The starting design is a 63-residue helical minibinder set against an ASCH domain-containing protein from Methanocella. The structures and binding effects described here may be plausible, but all are computed and none is measured.

Target: MDHIVYVTRSSAELKELLSGERRAIVRGSLGKRAPYGKVKAGDMLFFTTGNGTSRVKATAVVSKVYDSPKLTPEENESILDDHDEKLQLTETEKEKLSKKRYLTLIEVADVNPVVPFTVTAYGSGEDDDWESFDNIDSVIQ

Starting design: QFNFDMLEIVDLIDLYQEGFTGEQRRRIAELLREKDRDALAATVLRAIAEAKARGLAKPRKNN

The two are predicted to dock like this:
Amino acid sequence: MDHIVYVTRSSAELKELLSGERRAIVRGSLGKRAPYGKVKAGDMLFFTTGNGTSRVKATAVVSKVYDSPKLTPEENESILDDHDEKLQLTETEKEKLSKKRYLTLIEVADVNPVVPFTVTAYGSGEDDDWESFDNIDSVIQ
Amino acid sequence: QFNFDMLEIVDLIDLYQEGFTGEQRRRIAELLREKDRDALAATVLRAIAEAKARGLAKPRKNN
Repeated sequence: MDHIVYVTRSSAELKELLSGERRAIVRGSLGKRAPYGKVKAGDMLFFTTGNGTSRVKATAVVSKVYDSPKLTPEENESILDDHDEKLQLTETEKEKLSKKRYLTLIEVADVNPVVPFTVTAYGSGEDDDWESFDNIDSVIQ
Repeated sequence: QFNFDMLEIVDLIDLYQEGFTGEQRRRIAELLREKDRDALAATVLRAIAEAKARGLAKPRKNN
């Protein structure tokens, strides 16, 4: 599986993945929605940071995935603390995630910059920050 | 001269790459794979300067 990962414009997440300061990413939700249950080790991630544009700037290989059960607030905090060394979350990021009942933690390897290229945009553009495909080639422009 | 992070360099490539030659694009792709940040930054900045010089010397467009 190939995944387009939309990184918010205010996040340092991709910068720190490229520098090696972060070695994992996390996404949280109130219900079971992507990336929850959709990502496996060996999958490829394609990162974008564009404002309304779907331009891929980096890739990574998924090395490990953990999909949590439904969490209490205490269990949520414990999981984030246990993974802090690889996630390197800011206090603001931790606070945002603390409200979520499901966490997907994705460890990555081989984070590489690429010559930017465009992919076809999908979704409503509201809360969609993750799109999955059998092969990214189907959406490269 | 300056310490660009890798994402800043990728953003410069994104903004200016249409002005690069095929040879410059191939060299940039090689440096990206090697993750040689300093060489990549120098190469990208030089490619931008050359593209601007060509645009200033050859401001032609086909409609």

On the binder's first helix, Met6 and Leu7 meet the target's helical Leu18, with Met6 also reaching Pro113 and Leu7 reaching Leu14 and Lys15. Binder Val10, Ile13, Asp14 and Gln17 gather around target Pro116. Binder Asp5, Asp11 and Asp14 form salt bridges to target Lys15, Lys57 and Arg55, respectively. Leu32, on the binder's second helix, and Lys35, just beyond it, lie along the target stretch from Val111 to Val115.

Each trial mutates the binder and is compared with the reference, the best design so far, which initially is the starting design.

Q: What do Leu7Pro, Ala29Leu and Leu32Val do in trial 1?

A: Computed binding goes down sharply, and no reliable pose emerges. Leu7 normally rests on target Leu14, Lys15 and Leu18. Proline is shorter and cannot donate a backbone hydrogen bond, so it may disturb both helix and packing, though the two second-helix mutations could contribute.

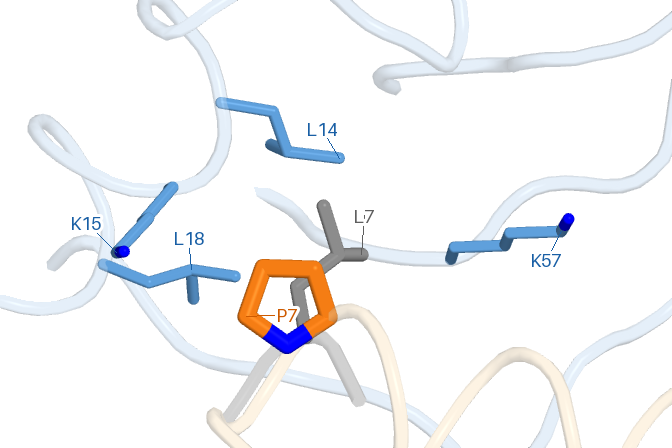
Leu7Pro near target Leu14, Lys15 and Leu18, with the old side chain gray, the new one orange and target residues blue. Each close-up shows one of several predicted models, with close polar atoms joined by dashes; some don't hold up in repeat predictions, and the text doesn't count them.

Q: How does trial 2 fare with Val10Ala, Ile13Leu and Ile28Leu?

A: It scores far below the reference, without a dependable pose. Binder Val10 and Ile13 flank target Pro116, while Ile28 only grazes Val115. Shrinking one side chain and rebranching its neighbour plausibly loosens the fit around the proline ring.

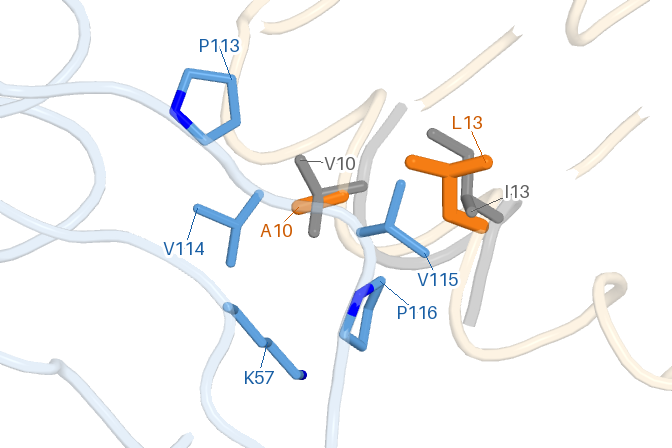
Val10Ala and Ile13Leu beside target Lys57 and Pro113 through Pro116.

Q: Trial 3 combines Asp5Ala, Leu7Gln and Lys35Ile. What happens?

A: The variant is predicted to bind much more weakly, and its placement is uncertain. It removes the charge paired with target Lys15 and the amine available to target Val111 and Asn112. It also offers target Leu14 and Leu18 a polar amide, probably a poor substitute for leucine.

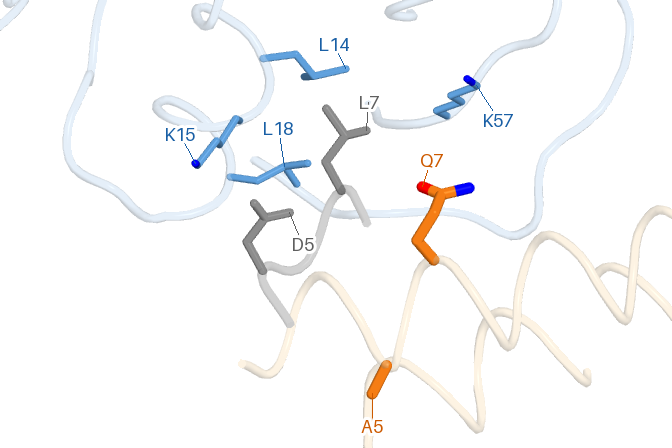
Leu7Gln and Asp5Ala, laid onto the reference pose near target Leu14, Lys15 and Leu18.

Q: What follows from Leu7Val, Asp14Glu and Leu32Phe in trial 4?

A: Computed binding goes down steeply, leaving no trustworthy pose. Each mutation keeps the chemistry of a contact but changes its size: shorter toward target Leu18, longer toward Arg55, bulkier against Pro113 through Val115. Shape may therefore matter as much as chemical class.

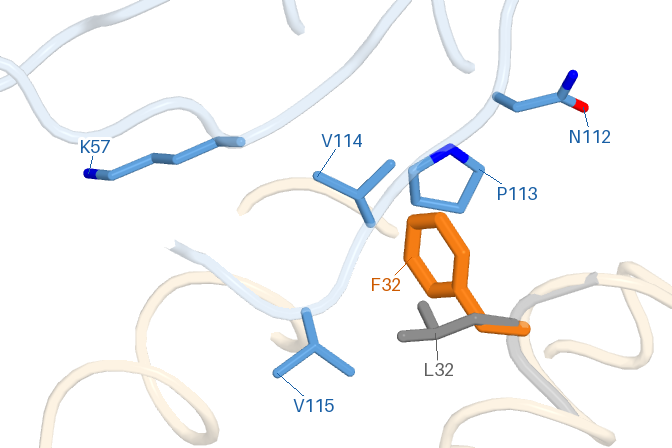
Leu32Phe, laid onto the reference pose beside target Pro113, Val114 and Val115.

Q: Where do Ile13Tyr, Asp14Thr and Gln17Phe leave trial 5?

A: It scores well below the reference, a large loss with no settled pose. All three original residues contact target Pro116. Threonine cannot keep the salt bridge to target Arg55, phenylalanine cannot replace Gln17's hydrogen bond, and two aromatic rings may crowd the site.

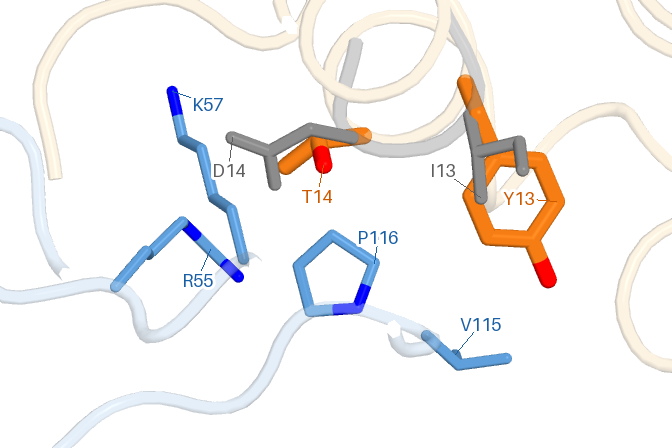
Asp14Thr and Ile13Tyr near target Arg55, Lys57 and Pro116.

Q: Trial 6 brings Asp5Glu, Asp11Ser and Ile28Val. What is the effect?

A: Computed binding goes down. Binder Glu5 still touches target Lys15 but forms no salt bridge, and Ser11 holds target Lys57 by a hydrogen bond instead of a charge pair. Val28 loses a faint contact with target Val115, and Met6 leaves target Leu18. Several small losses may add up.

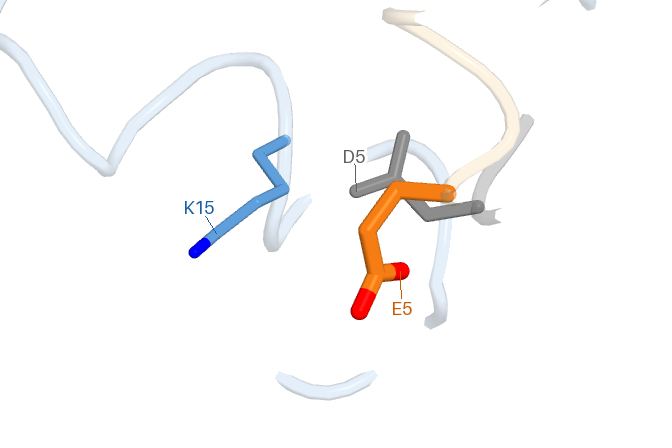
Asp5Glu beside target Lys15.

Q: What comes of Leu7Met, Ile13Asn and Ala29Arg in trial 7?

A: Much weaker binding is predicted, with no reliable pose. Flexible methionine replaces the leucine against the target helix, while asparagine and arginine bring polar groups toward target Pro116 and Val115. Losing the hydrophobic cover over Pro116 is one plausible cause.

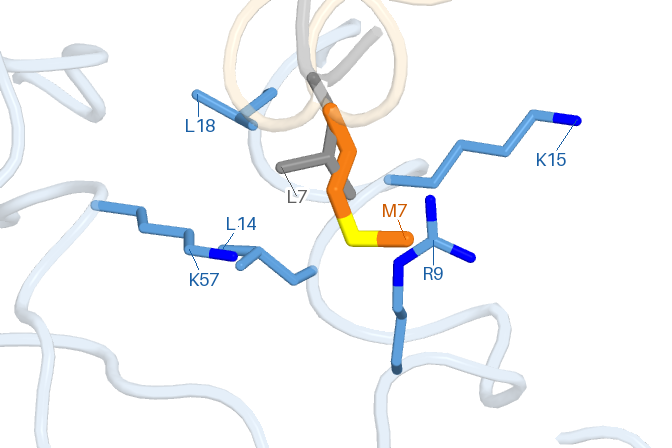
Leu7Met near target Leu14, Lys15 and Leu18.

Q: How does trial 8 fare with Ala29Gln, Leu32Val and Arg46Glu?

A: It is predicted to bind more tightly and becomes the reference, carrying all three mutations forward. Binder Gln29 rests against target Val115, which alanine barely reached, so the added length may help. Val32 keeps leucine's contacts with target Pro113 through Val115, suggesting it was not the main problem in trial 1. Glu46, on the third helix, makes no lasting contact.

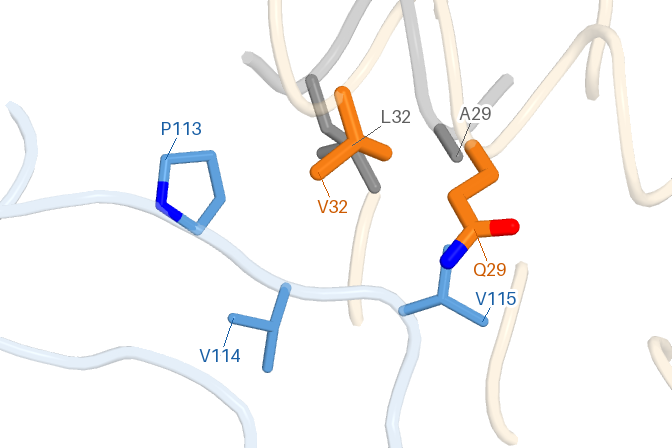
Leu32Val and Ala29Gln beside target Pro113, Val114 and Val115.

Q: What do Val10Asp, Lys35Tyr and Asn63His do in trial 9?

A: Computed binding goes down heavily, and the pose is unresolved. Binder Val10 sits between target Lys57 and Pro116, where partly burying a charge could be costly despite the nearby lysine. Tyr35 replaces a hydrogen-bond partner of target Asn112, while Asn63 only brushed target Arg9.

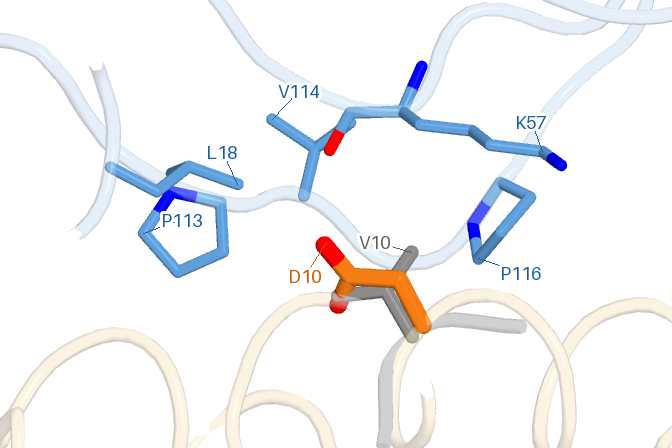
Val10Asp, laid onto the reference pose near target Lys57, Pro113 and Pro116.

Q: Trial 10 introduces Phe4Met, Arg33Ser and Leu56Asp. What happens?

A: The variant scores above the reference and replaces it, with all three mutations kept. None of these positions steadily touches the target before or after, so contacts do not explain the gain. An effect on the binder's own fold or charge is possible.

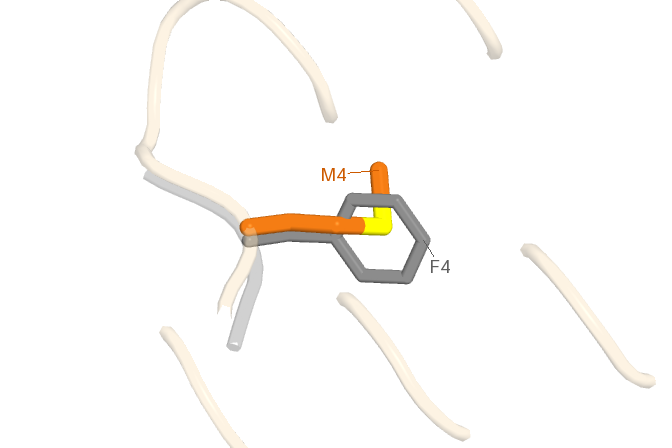
Phe4Met, with no target residue close enough to be drawn.

Q: What follows from Arg25Leu, Val32Leu and Leu40Ala in trial 11?

A: Computed binding goes up, and all three pass into the new reference. Binder Leu25 now grazes target Val115, the restored Leu32 covers the same residues as valine, and Ala40 stays off the interface. Binder Val10 gains target Pro113, Ile13 gains Val115, and Gln17 adds a hydrogen bond to Arg55. Binder Lys35 gives up its hydrogen bond to Asn112 and its contact with Pro113. The first helix may be seated better, though no single mutation can be credited.

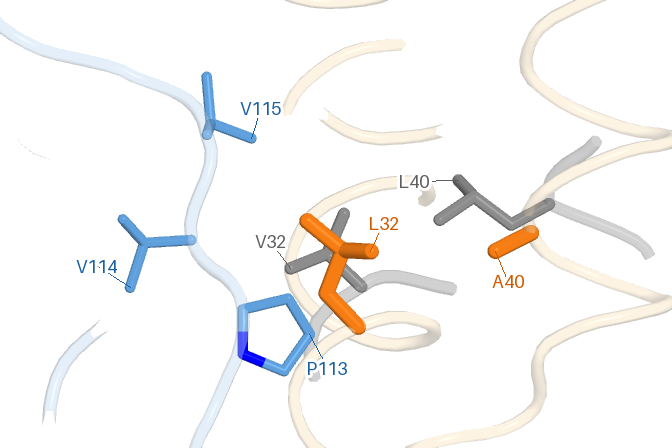
Val32Leu and Leu40Ala, with target Pro113, Val114 and Val115.

Q: Where do Ile13Thr, Gln24Asn and Lys52Arg leave trial 12?

A: It scores far below the reference and has no dependable pose. Of the three original residues, only Ile13 contacts the target, at Val115 and Pro116. That makes the smaller, more polar threonine the likeliest cause.

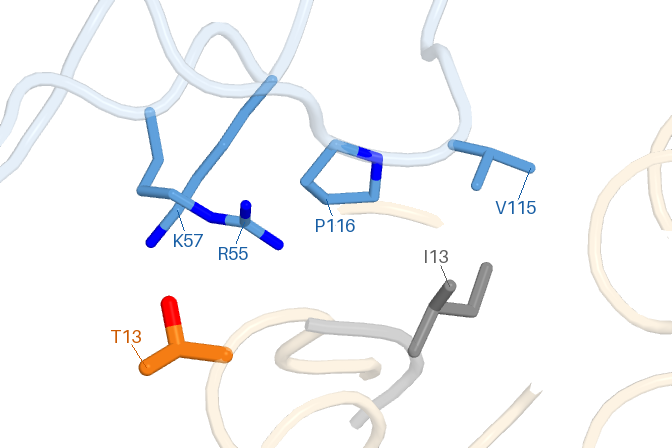
Ile13Thr, laid onto the reference pose near target Val115 and Pro116.

Q: What is the effect of Phe2Tyr, Glu18Asp and Gln24Asn in trial 13?

A: Computed binding is about unchanged, and the reference stays. None of the three holds a target contact before or after. Binder Asp14 gains packing against target Lys57, while Gln29 loses a hydrogen bond that it makes to the Val115 backbone in the reference. Asn24 appears tolerated, strengthening the suspicion of Thr13 in trial 12.

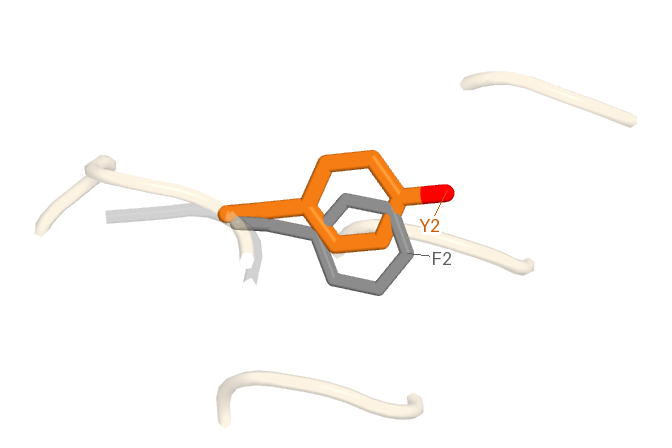
Phe2Tyr, with no target residue near enough to be drawn.

Q: Trial 14 combines Leu7Ile, Val10Ile and Leu32Phe. How does it fare?

A: The variant is predicted to bind more weakly, although all three positions keep their target partners. Binder Ile13 loses target Val115 as Ile28 gains it, and Lys35 trades packing on target Asn112 for a hydrogen bond. Altered branching and extra bulk may shift the helices into a poorer fit.

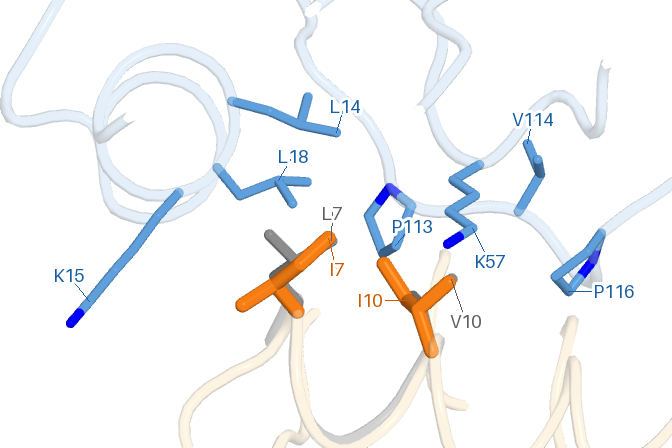
Val10Ile and Leu7Ile near target Leu14, Leu18, Lys57 and Pro116.

Q: What comes of Val10Asp, Gln29Ile and Ser33Thr in trial 15?

A: Computed binding goes down sharply, with no trustworthy pose. As in trial 9, aspartate replaces a hydrophobic contact, here with target Lys57, Pro113 and Pro116, which suggests a shared cause. Ile29 also lacks glutamine's amide for the target Val115 backbone, while position 33 had no steady contact.

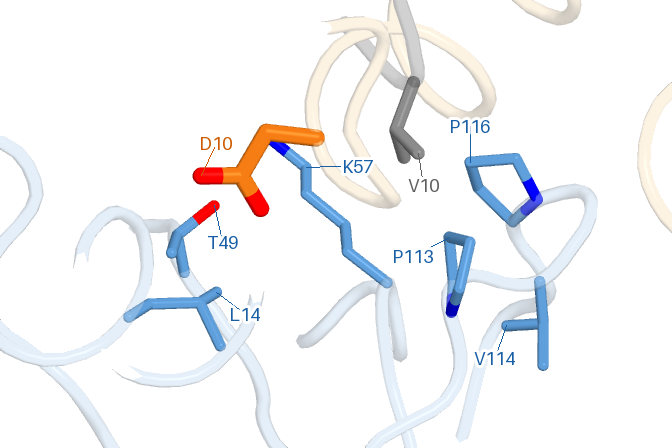
Val10Asp, laid onto the reference pose among target Lys57, Pro113 and Pro116.

Q: What do Phe2Tyr, Met4Phe and Asp5Ser do in trial 16?

A: The variant scores about level with the reference, which is retained. Binder positions 2 and 4 stay off the target. Ser5 touches target Lys15 without a salt bridge, and Gln29 again loses its hydrogen bond. Both interactions seem dispensable, so the decline in trial 6 probably involves more than that salt bridge.

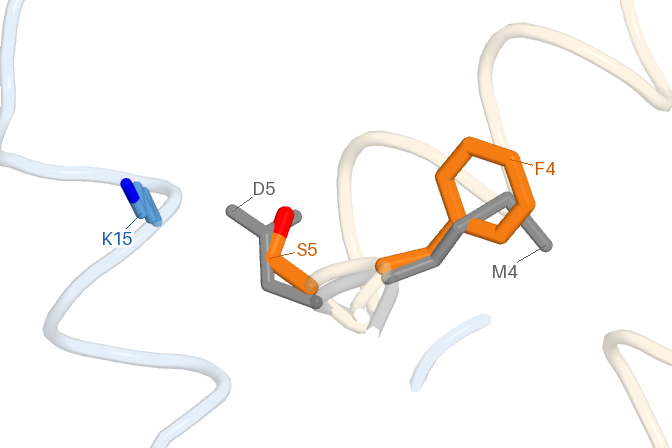
Asp5Ser and Met4Phe, with target Lys15.

Q: Trial 17 brings Asp14Ile, Leu32Lys and Asn63Tyr. What happens?

A: Far weaker binding is predicted, and the placement is uncertain. Binder Asp14 pairs with both target Arg55 and Lys57 in the reference, which isoleucine cannot do. Lys32 brings a charge to the nonpolar patch from target Pro113 to Val115. Either seems costlier than replacing Asn63, which only skims target Arg9 and Asn51.

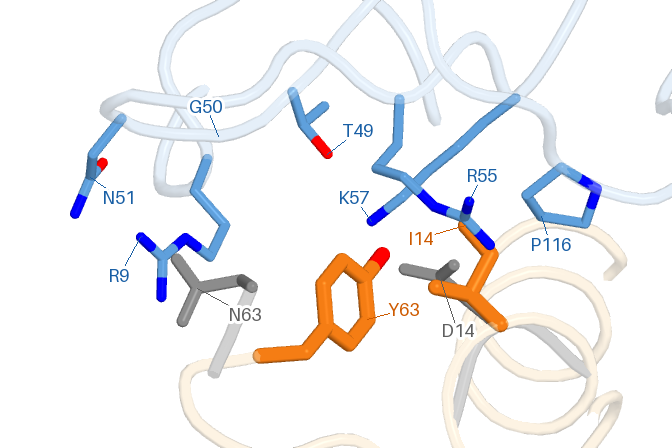
Asn63Tyr and Asp14Ile, laid onto the reference pose near target Arg9, Asn51, Arg55 and Lys57.

Q: Where do Gln17Met, Leu32Tyr and Ser33Val leave trial 18?

A: It scores far below the reference. Binder Met17 lies against target Val115 and Pro116 but forfeits glutamine's hydrogen bonds to Arg55 and the Pro116 backbone. Tyr32 loses target Val115, as does Ile13, and Val33 makes no steady contact. Binder Gln29 and Lys35 also lose their hydrogen bonds to the target backbone. The new packing apparently cannot repay these losses.

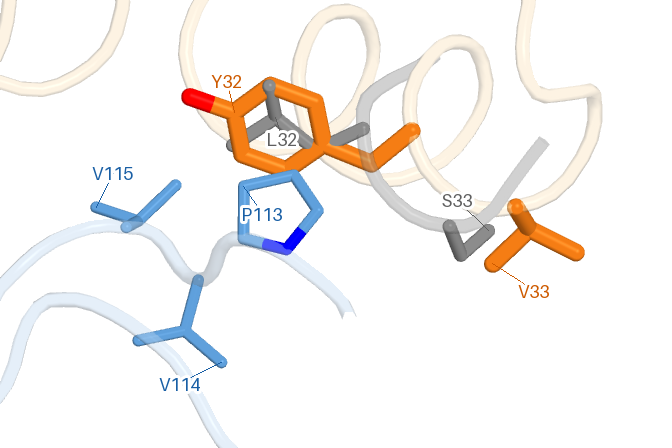
Leu32Tyr and Ser33Val beside target Pro113, Val114 and Val115.

Q: What follows from Val10Ile, Asp14Glu and Gln17Trp in trial 19?

A: Computed binding goes down by a wide margin. Binder Ile10 keeps its partners, and Glu14 keeps both salt bridges but packs against target Arg55 instead of Pro116. Trp17 has no lasting contact. Binder Ile13 loses target Val115, Gln29 loses its hydrogen bond, and Arg60 leaves target Arg55. The salt bridges seem insufficient without a close fit around Pro116.

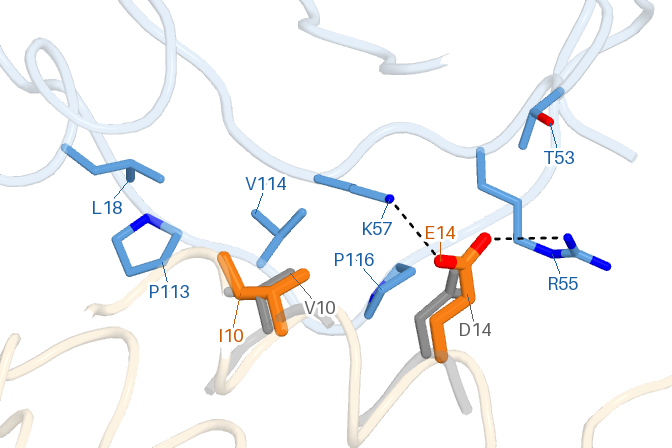
Val10Ile and Asp14Glu near target Arg55, Lys57, Pro113 and Pro116.

The best design overall comes from trial 11. It is predicted to bind far more tightly than the start, with a confidently modelled interface, and carries Phe4Met, Arg25Leu, Ala29Gln, Arg33Ser, Leu40Ala, Arg46Glu and Leu56Asp.

Final design: QFNMDMLEIVDLIDLYQEGFTGEQLRRIQELLSEKDRDAAAATVLEAIAEAKARGDAKPRKNN

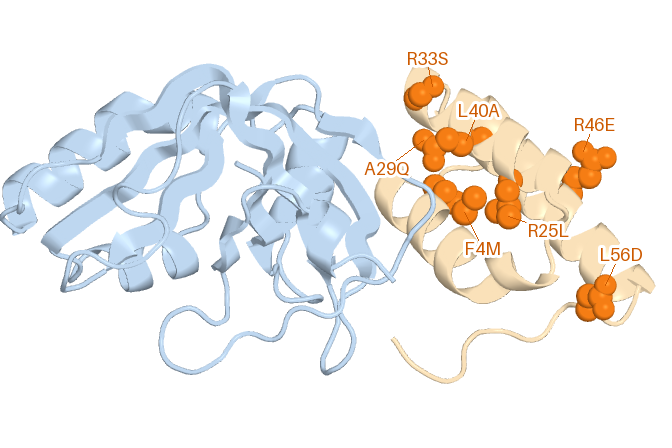
The final complex, with the target pale blue, the binder pale orange and side chains that differ from the start as orange spheres.

The predictions favor aliphatic side chains of closely matched size: binder Leu7, alongside Met6, against the target helix bearing Leu14 and Leu18, and Val10, Ile13 and leucine or valine at 32 over target Pro113 through Pro116. Around that core they favor acidic Asp11 and Asp14 facing target Lys57 and Arg55, Gln17 for hydrogen bonds to Arg55 and the Pro116 backbone, and Gln29 reaching Val115. Binder positions 2, 4, 5, 18 and 24 appear more forgiving.

Because mutations come in groups, individual preferences remain inferences. The predictions argue against proline or glutamine at binder position 7, polar or charged residues at 10 and 13, aromatics or lysine at 32, and any exchange that costs position 14 its short acidic side chain or position 17 its hydrogen bonds.